# Designing a nanobody against a helix-turn-helix protein

Our target was a helix-turn-helix domain-containing protein from Hyphomicrobiales.

Target sequence: MSRQKLFNIFSIKFNHTYHLGVWVNLTSEHLRAARALLRWEQTELANKSGVSKPTVARLEAKPGVISAHGPTIAALRSALEHAGIEFLNDGRPGVRLTPRGEV

Starting nanobody: QVQLVESGGGLVQPGGSLRLSCAASGFTLSEYDMGWFRQDPGKEREFVAALYVPSGNTAYADSVKGRFTISRDNAKNTLYLQMNNPKPEDTAVYYCARYSPTGSEYKPENYDYWGQGTQVTVSS

Predicted complex (target, then binder):
């Protein structure tokens, strides 16, 4: 099983994973929009990501690409993606929510 | 066919210990935030504890902090609530629940699946 074939299978199955294979700079606007779609306060994002609430607040307050160490950015991205957020930057930056719930 | 089944409830003396279990089927438990709630007759369900993903962080109601521990066993797809030093005030039906990933995890309305509950009675 080639690495390219395995990557393609995961990319098809998890569309946002394919986008994660290409660097997507997270912005404060991405974080705020994602929280709005999830109806999360900063506290919920902090709890699920393990990033402190003061850090979340600071990163969201400054417009544009968030400035933080890679592990912090990865933690925020991972928590939001686990909740169903997809980050989009294919010429039209945005976020969308794919609900994870099943009956 | 998502299903949550609580077990391990019963009678316990103050200062003792009891471990509740919540067996999950139809989904991978480690992919969802999970919570424990409890309910006295005639009252609203009360938040007890939560386990968050992907961080692995936990949260507890002030009334149980330091005495109760939420944990999980991914191999058994089972959530636990370890109840140490229970008090008569902890007498309730305990429910496990799966968080729907919108809204506050402290509110029962934001959970999409619930177990049937298990009674814990702490003798006075």
């Amino acid at each position: 099983m080639s690495r390219q074939k395995l990557f393609n299978i995961f990319s098809i199955k998890f569309n946002h994973t394919y986008h994660l294979g290409v660097w997507v700079n997270l912005t404060s606007e991405h974080l705020r929009a994602a929280r709005a779609l999830l109806r999360w306060e900063q506290t919920e994002l902090a709890n699920k990501s393990g990033v402190s609430k003061p850090t979340v607040a600071r990163l969201e307050a400054k417009p544009g690409v968030i400035s933080a160490h890679g592990p912090t950015i990865a933690a925020l991205r991972s928590a939001l993606e686990h909740a169903g957020i997809e980050f989009l930057n294919d010429g039209r930056p945005g976020v969308r929510l794919t609900p994870r719930g099943e009956v | 066919q998502v299903q949550l089944v609580e077990s391990g409830g019963g009678l316990v003396q103050p200062g003792g210990s009891l471990r509740l279990s919540c067996a999950a089927s139809g989904f991978t438990l480690s992919e969802y935030d999970m919570g424990w709630f409890r309910q006295d007759p005639g009252k609203e369900r009360e938040f007890v504890a939560a386990l968050y993903v992907p961080s692995g962080n936990t949260a507890y109601a002030d009334s149980v902090k330091g005495r109760f521990t939420i944990s999980r066993d991914n191999a058994k797809n089972t959530l636990y609530l370890q109840m140490n030093n229970p008090k008569p005030e902890d007498t309730a039906v305990y429910y496990c629940a799966r968080y729907s990933p919108t809204g506050s995890e402290y509110k029962p309305e934001n959970y999409d699946y619930w177990g049937q509950g298990t009674q814990v009675t702490v003798s006075s």

Every structure and every change in binding described here was predicted by computation, and none was measured.

## Round 1: S100T

We began with S100T in the nanobody's CDR3, numbering sequentially along each chain. The serine had no lasting contact with the target. Predicted binding improved, and this design became the baseline. The threonine had no lasting contact either, so the contacts did not explain the gain. Its branched side chain may have helped shape the loop.

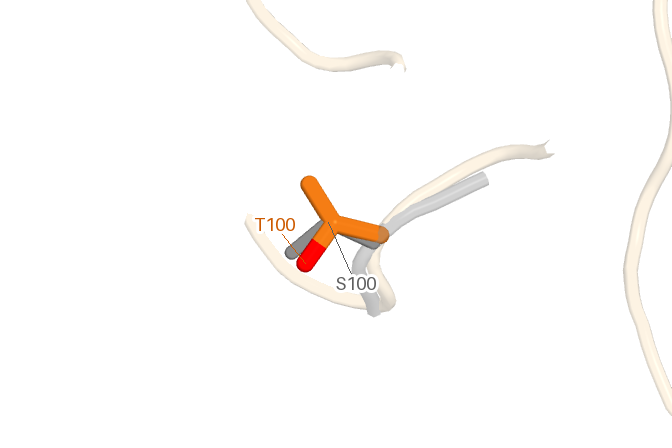
S100T is shown with the old side chain in gray and the new one in orange; target residues, blue in the close-ups, are too distant to appear here. In every panel, a dashed line is a polar contact in that particular model; the text goes by what most predictions agree on, which may be fewer bonds.

## Round 2: N110A

Next came N110A, at a CDR3 asparagine that only grazed the target's R39. Computed binding went down sharply, and we kept N110. The variant could not be placed on the target with confidence. So faint a contact hardly explained that, and the asparagine may instead have supported the loop's own fold.

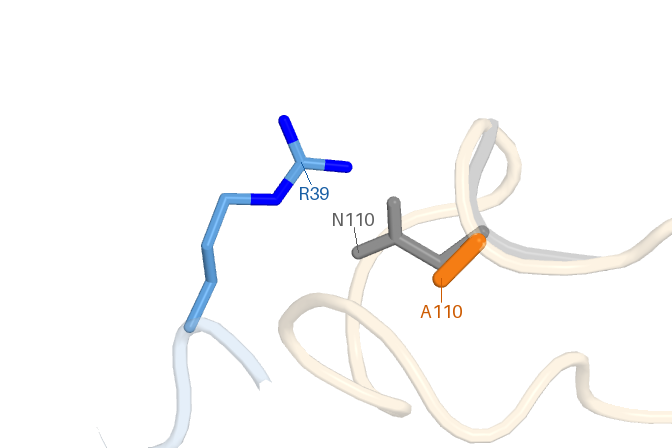
N110A is shown beside the target's R39.

## Round 3: Y99D and P101Y

Here two CDR3 substitutions came together, Y99D and P101Y. Y99 had hydrogen-bonded to the target's W40. P101 had bonded to W40 through its backbone while resting against the target's A83 and R100. The pair scored far above the baseline, and both were carried forward.

D99 now formed a salt bridge with the target's K48. Y101 kept the proline's contacts and also packed against and hydrogen-bonded to the target's H82. Elsewhere CDR3 picked up contacts with the target's E44, N47 and G101, while CDR2 gave up some with N47 and A79. Charge pairing and a larger aromatic surface were both plausible reasons, but we could not divide the credit.

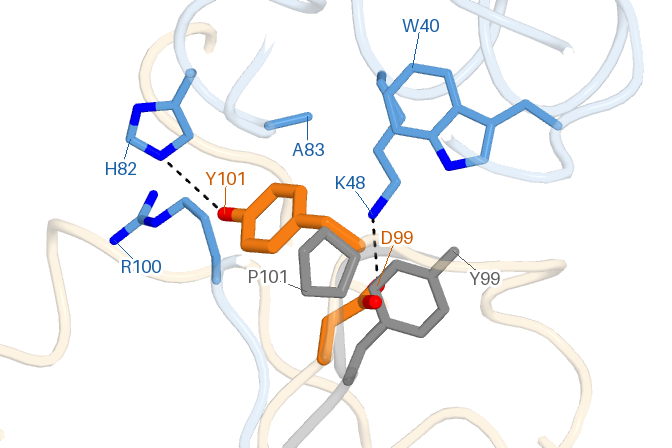
Y99D and P101Y are shown among the target's W40, K48, H82, A83 and R100.

## Round 4: E31N

In CDR1, E31N replaced a glutamate whose backbone hydrogen-bonded to the target's H82 and R100. Predicted binding was essentially unchanged, so E31 stayed. Asparagine made the same backbone bonds, which suggested that the negative charge added little here.

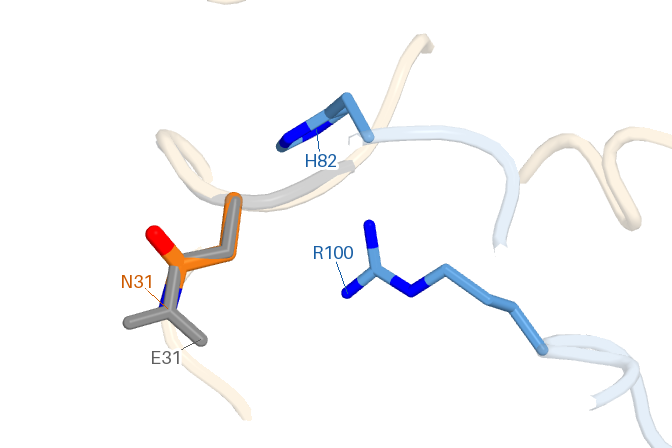
E31N is shown with the target's H82 and R100.

## Round 5: Y52A and T100L

Y52A removed a CDR2 ring that lay against the target's N47 and K48, and T100L enlarged a CDR3 residue touching the target's G101. The modelled interaction got much weaker, and neither was kept.

A52 reached only N47. L100 gained a backbone hydrogen bond with G101, but the nanobody's T102 and S104 lost their contacts with the target's R39 and E44, respectively. The missing ring, a shifted CDR3, or both could have been responsible.

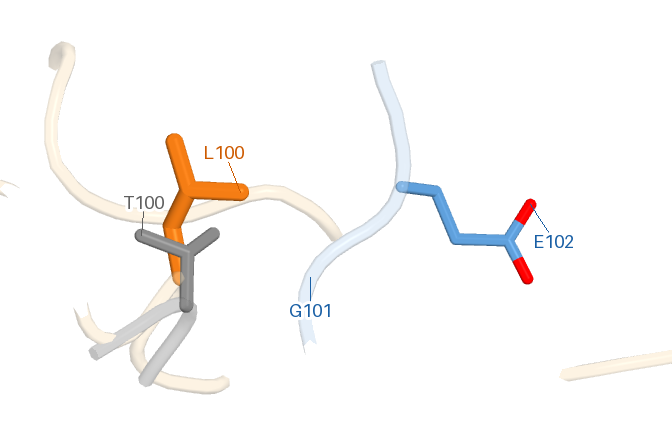
T100L is shown near the target's G101 and E102.

## Round 6: Y106F

Y106F took the hydroxyl off a CDR3 tyrosine that hydrogen-bonded to the target's N47. The variant scored about level with the baseline, which we retained. Phenylalanine only brushed the target's E44 and N47, so that hydrogen bond appeared dispensable, perhaps because water could satisfy N47 equally well.

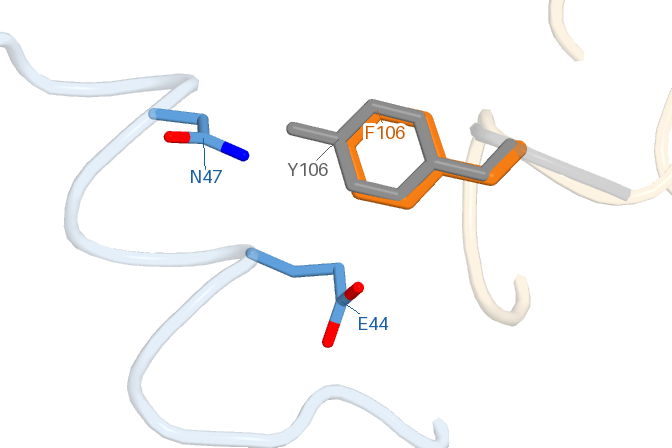
Y106F is shown with the target's E44 and N47.

## Round 7: S55W and G103I

S55W changed a CDR2 serine in light contact with the target's K48. With it came G103I, at a CDR3 glycine whose backbone hydrogen-bonded to that of the target's L38. Predicted binding was greatly reduced, and we dropped both.

No reliable bound arrangement emerged. Each substitution put a bulky side chain where a small one had been, so either might have crowded the interface.

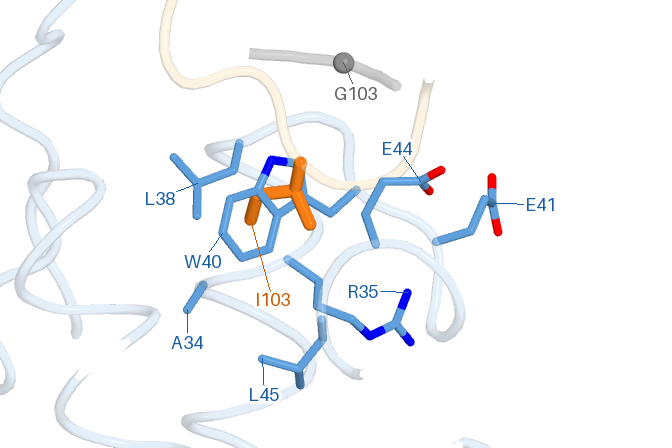
G103I is laid onto the earlier design's pose, with target residues including R35, L38, W40 and E44.

## Round 8: T100S and Y106T

Within CDR3, T100S restored the original serine where threonine touched the target's G101, and Y106T replaced the tyrosine bonded to the target's N47. This design scored below the baseline and was set aside.

S100 made a backbone hydrogen bond with G101 and touched the target's V103, while T106 had no persistent contact. Round 1 had already favored threonine at position 100, so the reversal may have cost something, though losing the ring at 106 could also have mattered.

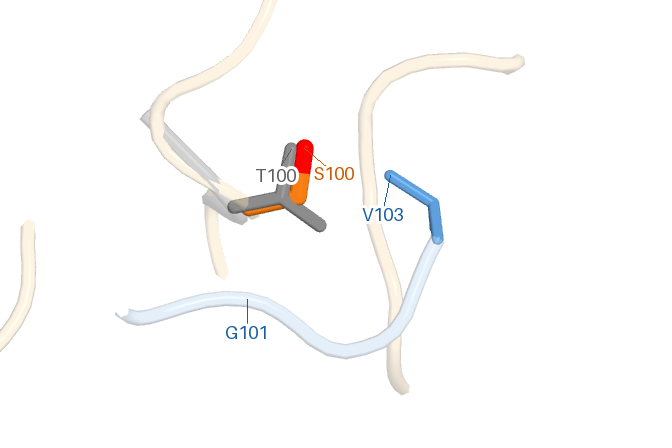
T100S is shown with the target's G101 and V103.

## Round 9: D33E and Y113W

D33E lengthened a CDR1 acid that formed a salt bridge with the target's K48, and Y113W enlarged a CDR3 ring resting on the target's E102. The result was expected to be a much weaker binder, so the baseline stood.

The variant's position on the target was too uncertain for us to read its contacts. Both substitutions preserved chemical character, which pointed toward size or reach as the problem at one or both sites.

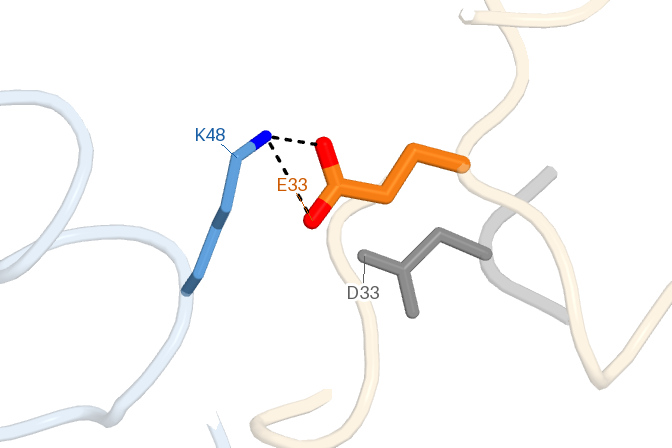
D33E is shown beside the target's K48.

## Round 10: Y52F and Y113S

Y52F removed the hydroxyl from the CDR2 tyrosine against the target's N47 and K48, while Y113S removed the CDR3 ring on the target's E102. Computed binding went down a long way, and we kept both tyrosines.

F52 still packed against the same partners, whereas S113 scarcely reached E102. That lost packing was the visible change, but it need not have been the cause. The hydroxyl at 52, or a ring at 113 supporting the loop, might have mattered instead.

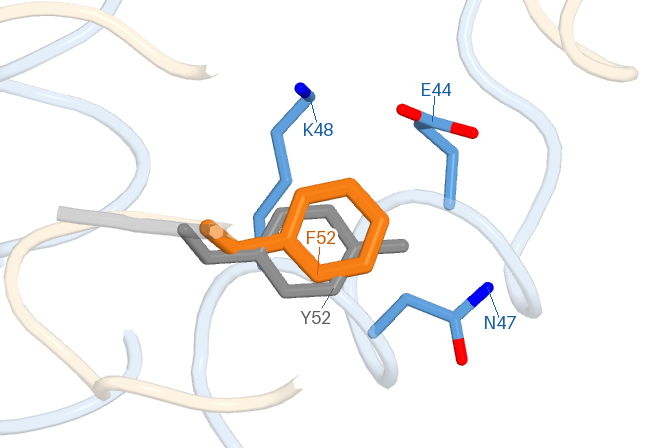
Y52F is shown with the target's E44, N47 and K48.

## Round 11: E105S

E105S replaced a CDR3 glutamate that hydrogen-bonded to the target's N47 and sat close to the target's E44. The modelled interaction got stronger, giving us a new baseline.

S105 hydrogen-bonded to E44 through both its backbone and its side chain, as the neighboring S104 let go of that residue. The nanobody's Y101 also settled against the target's K48. The likely gain came from exchanging repulsion between two acids for hydrogen bonding, even though the nanobody's D99 now lay near E44.

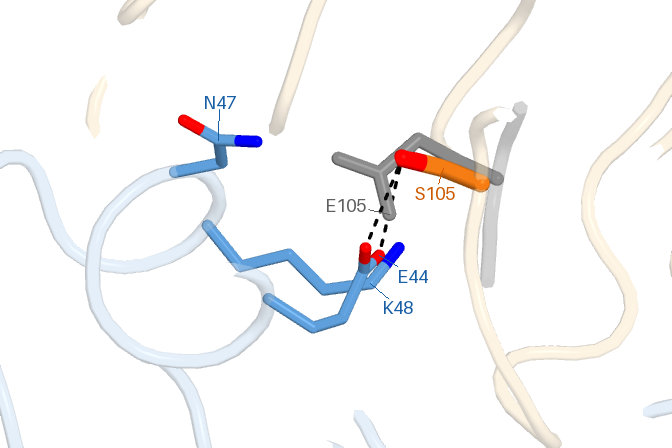
E105S is shown among the target's E44, N47 and K48.

## Round 12: V53A

Back in CDR2, V53A trimmed a valine that leaned on the target's H82. Computed binding hardly moved, and V53 remained. Alanine made only glancing contact with H82, while the nanobody's D112 gained packing against the target's E102. The valine's contribution was probably small, or was offset by that gain.

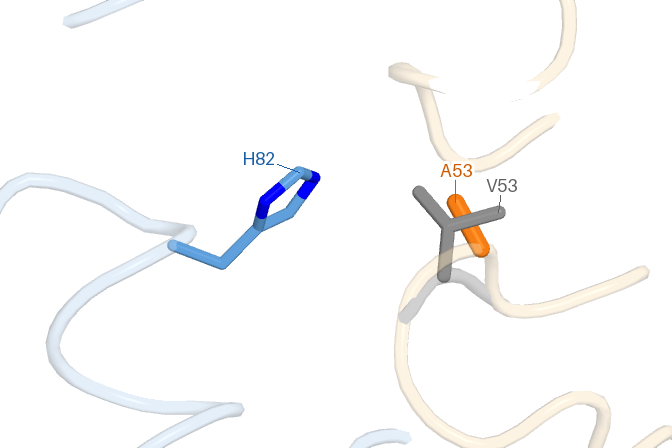
V53A is shown next to the target's H82.

## Round 13: P54Y

One position along, P54Y replaced a proline that also rested on the target's H82. Predicted binding stayed about the same, so we kept the proline.

Tyrosine lay against the target's A75, S78 and A79 instead. The rest of CDR2 regained hydrogen bonds to the target's N47 but lost contacts with K48, G50 and H82. The gains and losses seemed to cancel.

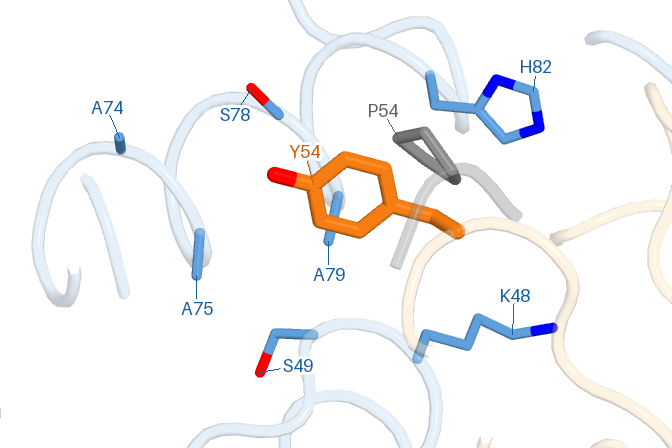
P54Y is shown with target residues including A75, S78, A79 and H82.

## Round 14: G103I

G103I now came alone, at the CDR3 glycine bonded backbone to backbone with the target's L38. It scored far below the baseline and was discarded.

Again there was no trustworthy bound structure, so this substitution could do that damage without S55W. Glycine takes little room and allows backbone angles that isoleucine resists, and either property may have let the loop approach L38.

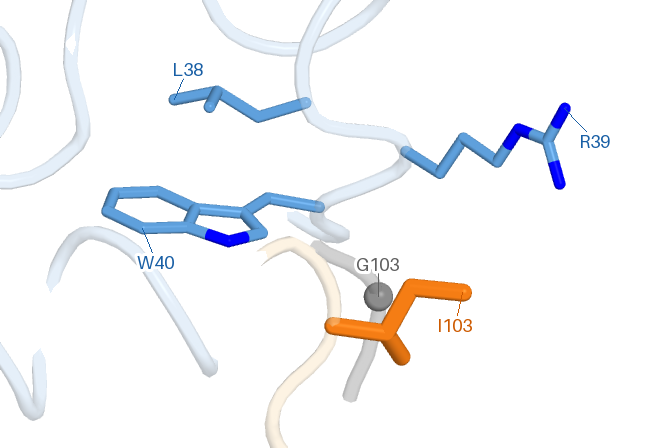
G103I is shown with the target's L38, R39 and W40.

## Round 15: Y52Q

Y52Q put a flexible, polar side chain in place of the CDR2 ring lying on the target's N47 and K48. Predicted binding was reduced, and Y52 stayed.

Glutamine touched the same residues, but the nanobody's S55 lost its hold on the target's K48 backbone and S49, and the nanobody's N57 no longer touched the target's G50. The tyrosine therefore seemed to help seat the rest of CDR2.

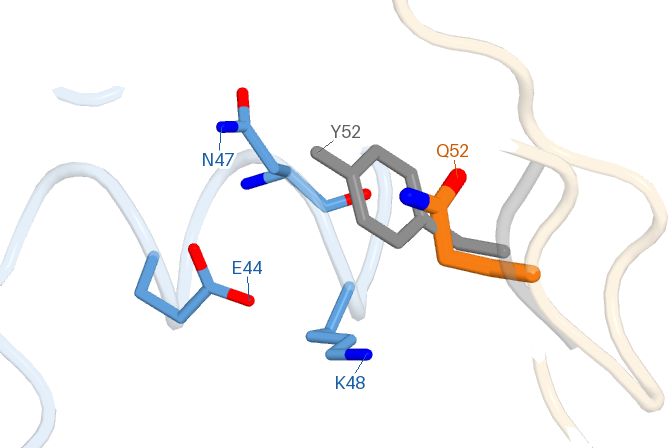
Y52Q is shown near the target's E44, N47 and K48.

## Round 16: Y113H

Y113H gave CDR3 a smaller ring where tyrosine rested on the target's E102. The modelled interaction was about as strong as before, and the baseline was retained. Histidine made no stable target contact, so packing on E102 appeared unnecessary, and its loss alone was unlikely to explain round 10.

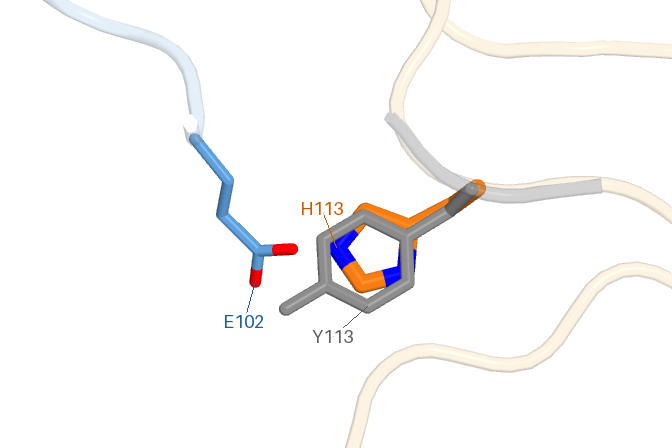
Y113H is shown beside the target's E102.

## The design with Y99D, S100T, P101Y and E105S

The best design overall came from round 11 and carried Y99D, S100T, P101Y and E105S, all in CDR3. It was expected to be a much stronger binder than the starting nanobody, and its interface was predicted with confidence.

Final nanobody: QVQLVESGGGLVQPGGSLRLSCAASGFTLSEYDMGWFRQDPGKEREFVAALYVPSGNTAYADSVKGRFTISRDNAKNTLYLQMNNPKPEDTAVYYCARDTYTGSSYKPENYDYWGQGTQVTVSS

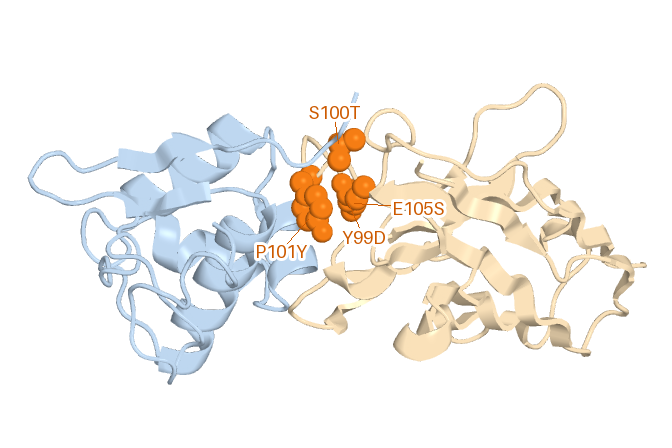
The whole final complex is shown with the target in pale blue, the nanobody in pale orange and the side chains that differ from the start as orange spheres.

So what did this target want from a binder? The predictions favored aspartates at nanobody positions 33 and 99 facing the target's K48, but a small, neutral hydrogen-bond donor at 105 facing its E44. They favored tyrosine at 101, against the target's H82, A83 and R100, although that gain was seen only together with D99. They also preferred threonine at 100, glycine at 103 beside the target's L38, and tyrosine at 52 across its N47 and K48.

Nanobody positions 31, 53, 54, 106 and 113 each tolerated a single substitution without predicted benefit. The things to avoid, on these predictions, were bulk at 103, an acid at 105, loss of the tyrosine at 52, and alanine in place of N110, however little that asparagine touched the target.